How does a binder grip a surface where greasy and polar groups lie side by side? This site on a GIY-YIG domain-containing protein from the Patescibacteria group spans a helix and nearby strand and loop residues, mixing leucine, methionine and proline with asparagine, arginine and lysine. The binder is a nanobody.

Target sequence: MYYVYIIKLSNNLLYTGRSDNLTRRMLEHNRGKVKATKNYRPIKLIYYEAFCVKLDTIRREKYLKTTQGKRMIKLMLKESIK

Starting nanobody: QVKLEESGGGLVQAGGSLRLSCAASGSTSSIYYMGWFRQAPGKEREFVADIFLVKGNTYYADSVKGRFTIYRDNYKNTVYLQMNSLKPEDTAVYYCNAFVRGGLRLYWGQGTQVTVSS

Every structure and binding outcome here is computed, not measured. Numbering runs sequentially along each chain, without an antibody scheme, and residues belong to the nanobody unless marked as the target's. Each round modifies the incumbent, the best design so far, and is judged against it.

Problem 1. Y33 in CDR1 rests on target L27, while R105 in CDR3 has no steady partner. What do Y33V and R105V do?

Solution. The pair is predicted to be harmless, and the starting design remains the incumbent. V33 still reaches target L27, so a ring seems unnecessary there. F99 also gains contact with target L27, and F52 with target R31.

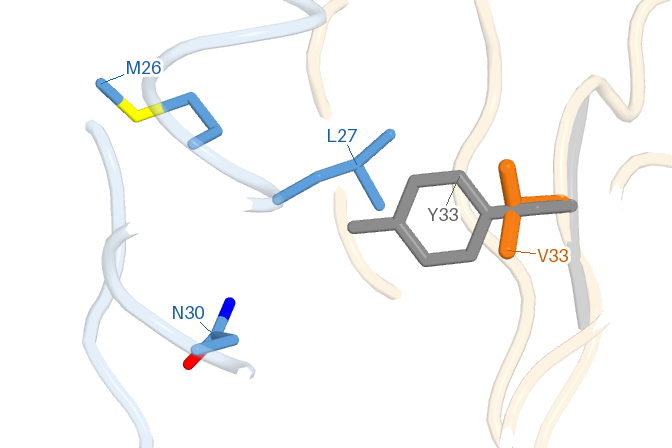
Y33V beside target M26, L27 and N30, with the old side chain gray, the new one orange and target residues blue. Dashes in these pictures mark polar contacts in a single prediction; only those that persist from model to model count as bonds in the text.

Problem 2. F52 in CDR2 lies against target L27, and R101 in CDR3 makes no lasting contact. What follows from F52D and R101K?

Solution. The modelled interface improves, and both substitutions are kept. Neither new residue steadily touches the target, and L104 loses contact with target Y48, so the contacts do not explain the gain.

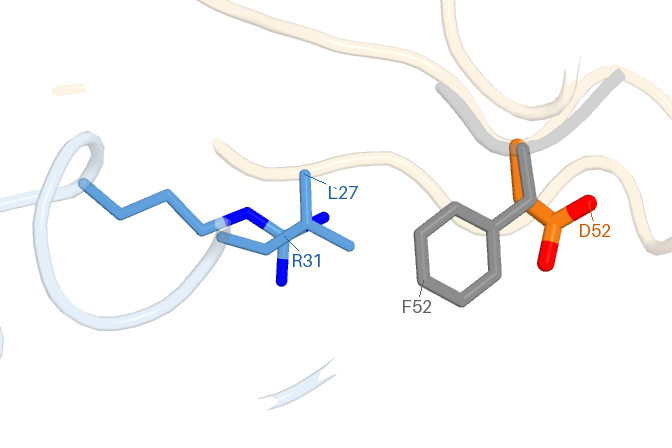
F52D with target L27 and R31.

Problem 3. Y59 in CDR2 lies along target R31 and K33, and F99 in CDR3 covers target T23 and M26. How do Y59L and F99E fare?

Solution. Predicted binding is much weaker, and the incumbent stays. The variant has no reliable placement on the target. Both rings are gone, and burying a charge beside methionine is probably costly, but either substitution could be responsible.

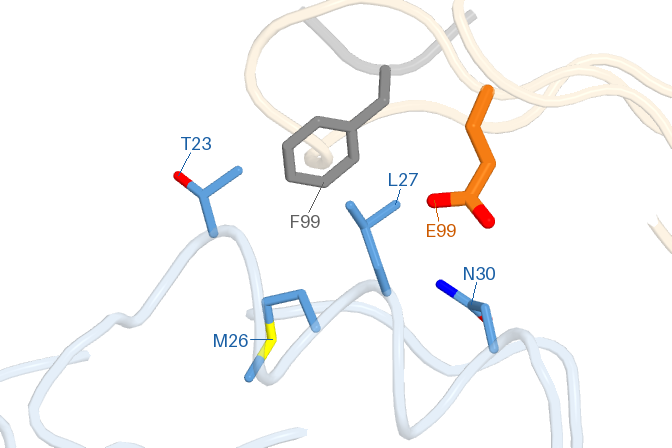
F99E with target T23, M26, L27 and N30.

Problem 4. Y33 touches target L27, D50 in CDR2 forms a salt bridge with target R31, and L104 in CDR3 meets target L22 and L45. What about Y33I, D50E and L104I?

Solution. The trio is predicted to be very harmful and is dropped. No dependable complex emerges. Glutamate keeps the charge but adds length, and isoleucine moves a branch toward the backbone, so shape may matter as well as chemical class.

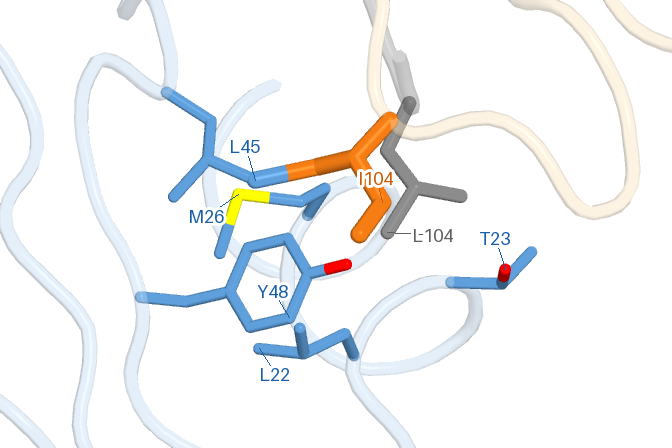
L104I with target L22, L45 and Y48 among its neighbours.

Problem 5. Y59 contacts target R31 and K33, and L104 contacts target L22 and L45. What happens with Y59R and L104D?

Solution. The variant is predicted to bind far worse and is discarded. Its position is uncertain, but chemistry suggests two liabilities: arginine faces positive residues, and aspartate faces leucines that cannot replace its surrounding water.

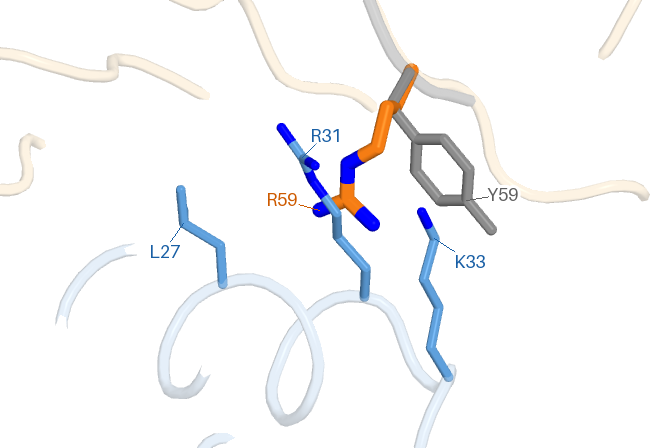
Y59R, laid onto the earlier design's pose, with target L27, R31 and K33.

Problem 6. Y59 again starts beside target R31 and K33, and F99 beside target T23 and M26. What is the effect of Y59H and F99V?

Solution. The modelled interface deteriorates sharply, so neither is kept. No convincing binding arrangement remains. Both replacements are smaller and may cover the helix and adjoining loop too poorly.

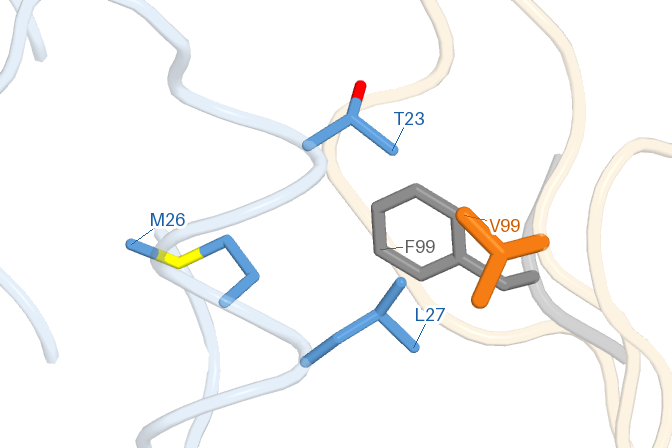
F99V with target T23, M26 and L27.

Problem 7. Y33 sits on target L27, while L106 in CDR3 only grazes target N30. What do Y33V and L106F bring?

Solution. They are predicted to improve binding and enter the incumbent. F106 spreads over target M26, L27 and N30, while V33 holds target L27, now joined by Y32. Since Y33V was part of a neutral pair in round 1, the new ring is the likelier contributor, although the two may cooperate.

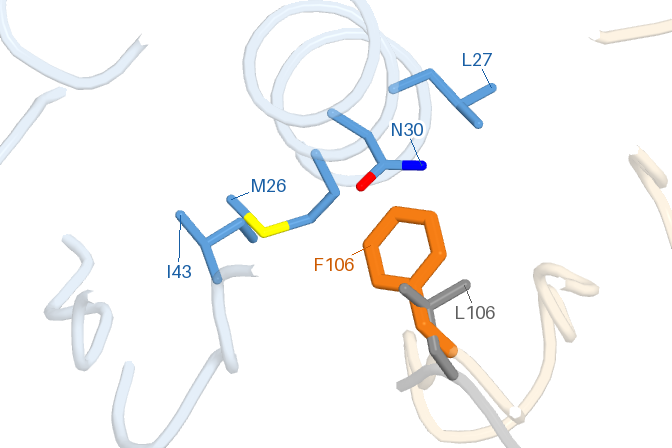
L106F with target M26, L27, N30 and I43.

Problem 8. F99 now covers target T23, M26 and L27, and F106 covers target M26, L27 and N30. How does the design respond to F99V and F106Y?

Solution. Predicted binding is far weaker, so both phenylalanines stay. V99 retains only target L27, and Y106 merely brushes the helix. L104 loses target L22, T23 and L45. The backbones of G102 and G103 gain hydrogen bonds to target T23, apparently too little to repay the lost packing.

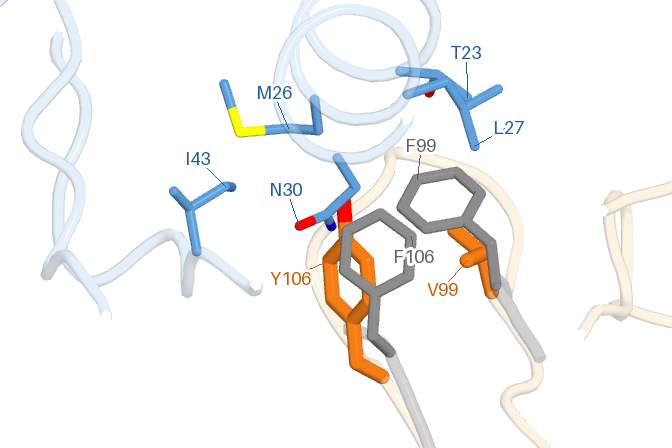
F106Y and F99V with target T23, M26, L27, N30 and I43.

Problem 9. D50 pairs with target R31, and F106 lies across target M26, L27 and N30. What comes of D50G and F106V?

Solution. They are predicted to impair binding severely and are rejected. The nanobody cannot be placed with confidence, plausibly because glycine cannot form the salt bridge and valine lacks the ring's reach.

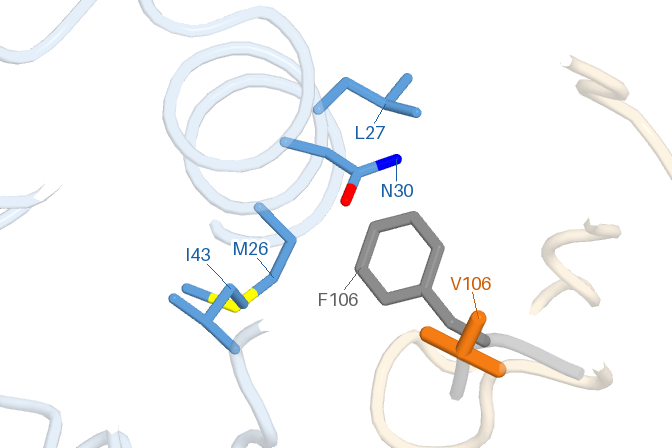
F106V, superimposed on the earlier design's pose, with target M26, L27, N30 and I43.

Problem 10. V33 meets target L27; F99 meets target T23, M26 and L27; L104 meets target L22, T23 and L45. What do V33E, F99W and L104V do together?

Solution. The modelled interface deteriorates greatly, leaving the incumbent in place. There are no trustworthy contacts to inspect. A charge beside leucine, an oversized ring and a shortened side chain are all possible causes.

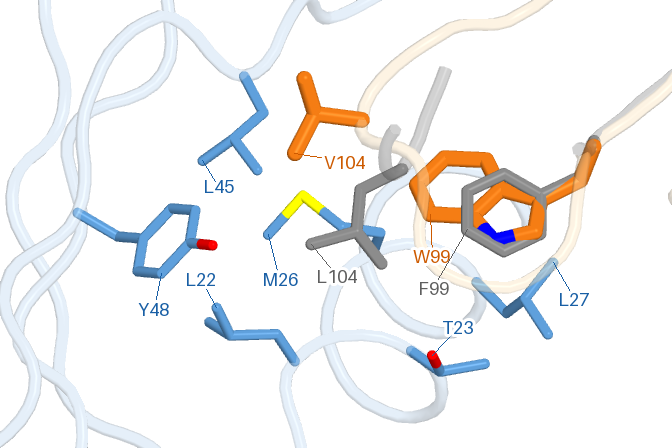
L104V and F99W, laid onto the earlier design's pose, with target L22, T23, M26, L27, L45 and Y48.

Problem 11. K101 just skims target T23, while F106 presses on target M26, L27 and N30. What about K101L and F106P?

Solution. This variant is predicted to bind much worse and is set aside. No reliable complex is found. Proline removes the aromatic surface and constrains the backbone, making it the more natural suspect.

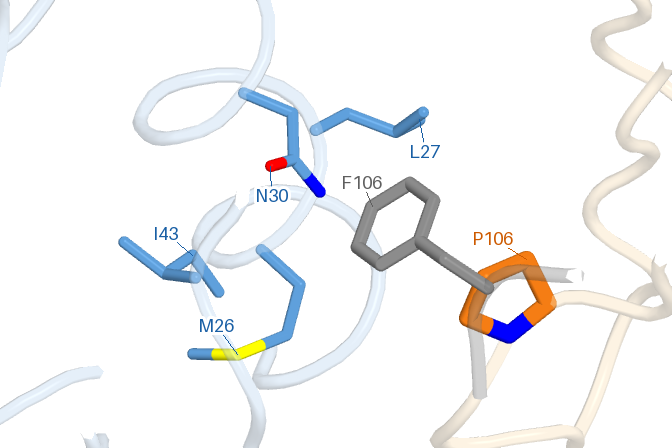
F106P with target M26, L27, N30 and I43.

Problem 12. Y32 in CDR1 touches target T23 and L27, whereas N57 in CDR2 and G102 in CDR3 lack steady partners. How do Y32I, N57T and G102R fare?

Solution. Predicted binding is stronger, and all three carry forward. I32 only grazes target T23, and neither T57 nor R102 gains a lasting contact. The ring of Y32 appears dispensable, but the contacts offer no reason for the improvement.

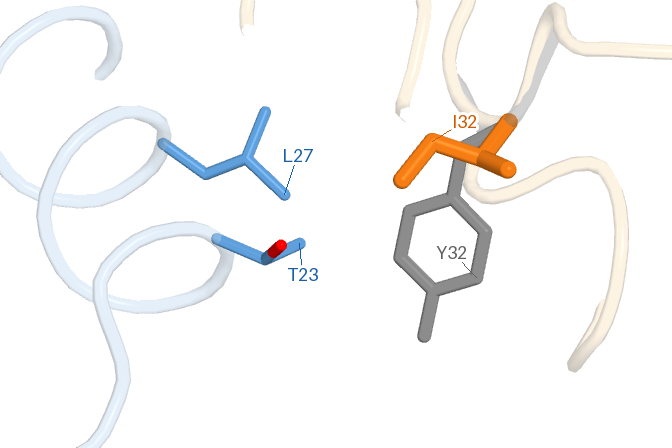
Y32I with target T23 and L27.

Problem 13. Neither T58 in CDR2 nor R105 consistently touches the target. What follows from T58P and R105V?

Solution. Predicted binding is essentially unchanged, and the incumbent stands. The new residues also stay clear of the target, which may be why they are tolerated.

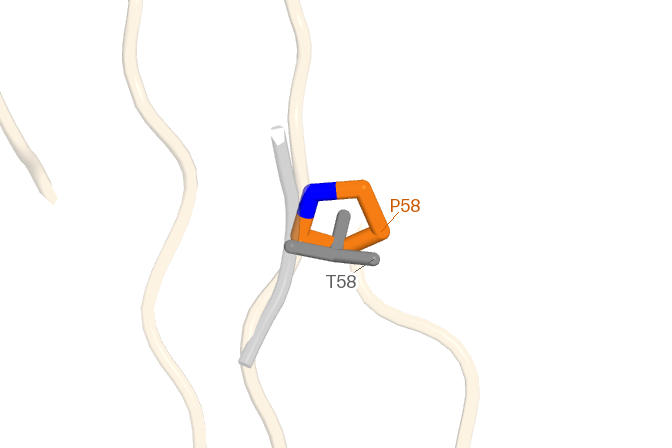
T58P, with no target residue near enough to draw.

Problem 14. D50 bridges to target R31, and L104 nestles against target L22, T23 and L45. What happens with D50K and L104I?

Solution. The pair is predicted to be highly harmful and is not kept. No credible placement results. Lysine would turn attraction to the target's arginine into repulsion, but L104I, also present in round 4, may share the blame.

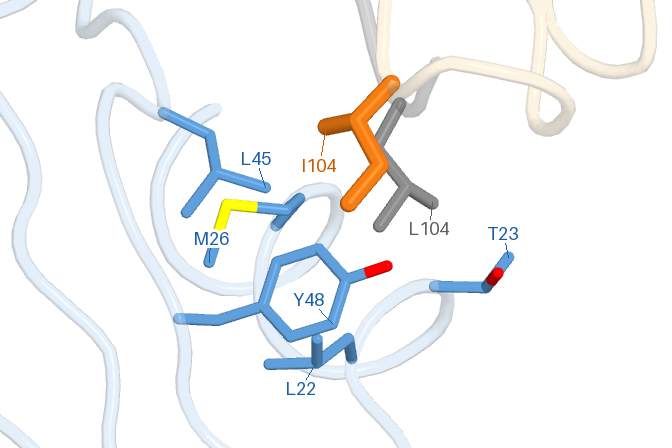
L104I, overlaid on the earlier design's pose, with target L22, T23, M26, L45 and Y48.

Problem 15. V54 in CDR2 and G103 in CDR3 make no persistent target contact. What is the effect of V54D and G103D?

Solution. They are predicted to be helpful and join the incumbent. Neither aspartate finds a steady partner. L104 trades target T23 for target Y48, and R105 comes near the similarly charged target K44. Extra negative charge might suit this site's basic residues at a distance, but no direct contact establishes that.

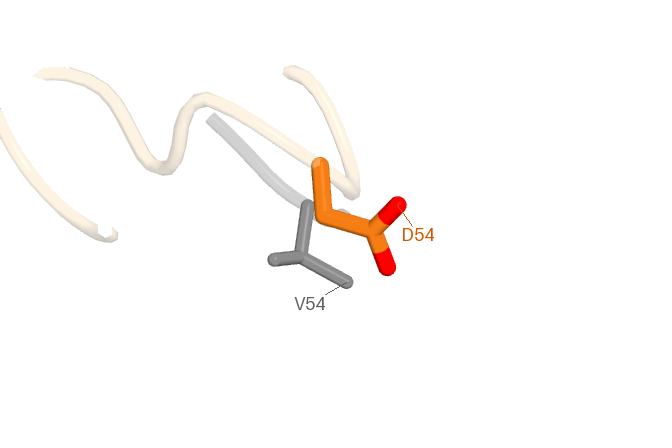
V54D, with no target residue within drawing range.

Problem 16. V33 touches target L27, and F106 spans target M26, L27 and N30. What do V33I and F106P bring?

Solution. The modelled interface deteriorates markedly, and both are dropped. I33 keeps target L27, but P106 only skims target N30 and I43, and L104 shifts from target Y48 back to target T23. As in round 11, losing the aromatic ring is the likely cost.

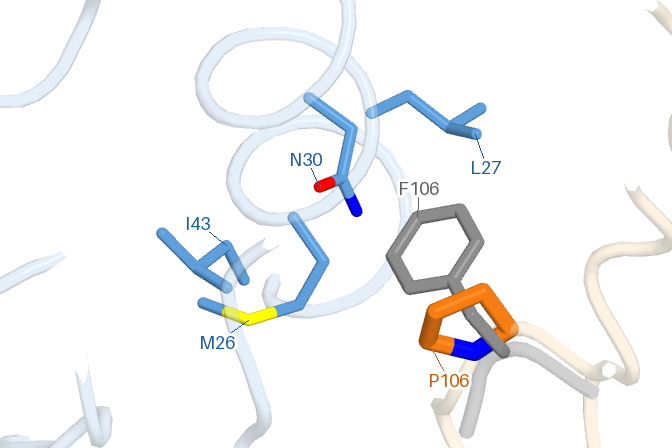
F106P beside target M26, L27, N30 and I43.

Problem 17. F99 rests on target T23, M26 and L27, and R105 sits near target K44. How does the design respond to F99Q and R105T?

Solution. It is predicted to bind far worse, so the incumbent holds. Q99 touches target L27 and hydrogen bonds to the backbone of target T23, but loses target M26. T105 has no steady partner. Replacing R105 was tolerated earlier, albeit with valine, which points toward lost packing at position 99.

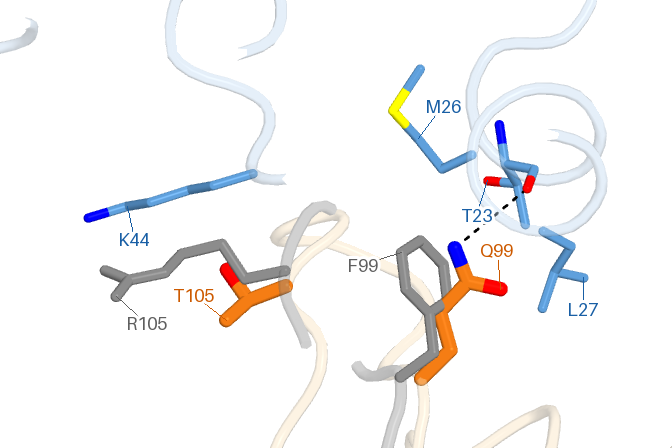
F99Q and R105T with target T23, M26, L27 and K44.

Problem 18. Between them, F99 and F106 cover target T23, M26, L27 and N30. What comes of F99Y and F106Q?

Solution. They are predicted to impair binding greatly and are discarded. Y99 preserves the old contacts, and R105 no longer lies near target K44. Q106 exchanges packing for hydrogen bonds to target N30 and the backbone of target I43. That seems a poor trade, although the added hydroxyl of Y99 could also cost something.

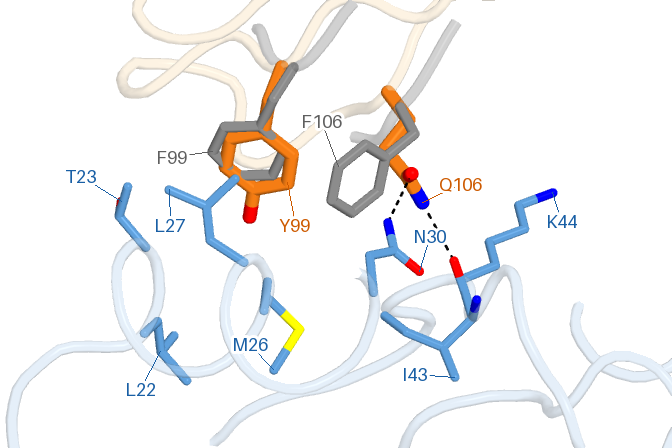
F99Y and F106Q with target residues including T23, M26, L27, N30 and I43.

Problem 19. Y59 leans on target R31 and K33, and F106 on target M26, L27 and N30. What do Y59T and F106E do?

Solution. Predicted binding is much weaker, and neither is adopted. T59 scarcely reaches target R31. E106 contacts and hydrogen bonds to target N30 but leaves target M26 and L27. Again a polar bond seems unable to replace broad ring contacts.

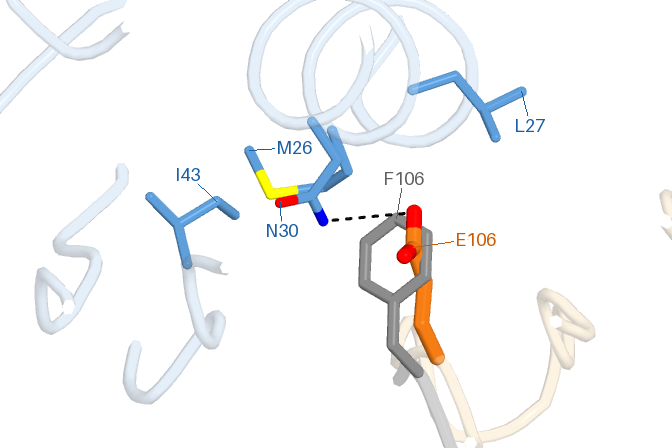
F106E with target M26, L27, N30 and I43.

The best design is the incumbent from round 15, which is predicted to bind far better than the start and has a confidently modelled interface. It carries Y32I, Y33V, F52D, V54D, N57T, R101K, G102R, G103D and L106F.

Final nanobody: QVKLEESGGGLVQAGGSLRLSCAASGSTSSIIVMGWFRQAPGKEREFVADIDLDKGTTYYADSVKGRFTIYRDNYKNTVYLQMNSLKPEDTAVYYCNAFVKRDLRFYWGQGTQVTVSS

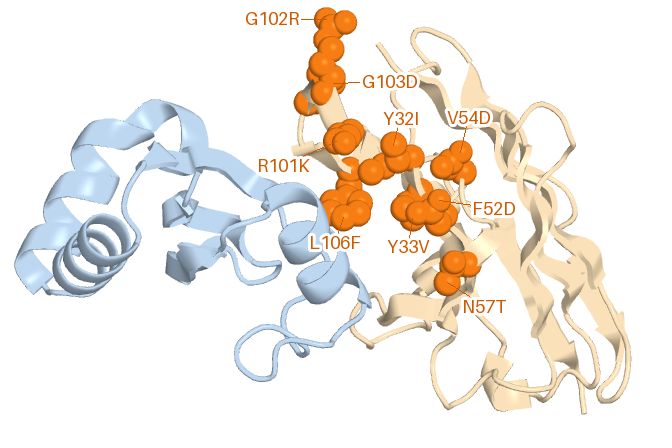
The final complex, with the target pale blue, the nanobody pale orange and side chains that differ from the start as orange spheres.

The predictions favor hydrophobic cover for the target's helix: phenylalanines at 99 and 106 over target M26 and L27, supported by a nonpolar residue such as valine at 33. Leucine at 104 extends that cover to target L22, L45 and Y48. At the basic edge, they favor aspartate at 50 paired with target R31, and tyrosine at 59 along target R31 and K33. The framework contributes too, though its contacts were never varied: F37, R45 and W108 meet target P42, and F47 meets target R31.

The predictions argue against shrinking the central rings, exchanging them for hydrogen-bonding side chains, putting charge against the hydrophobic patch, or altering D50 and L104, even conservatively. Positions with little target contact leave more freedom, including for charged residues. Because every round combines substitutions, these preferences are inferences from recurring patterns.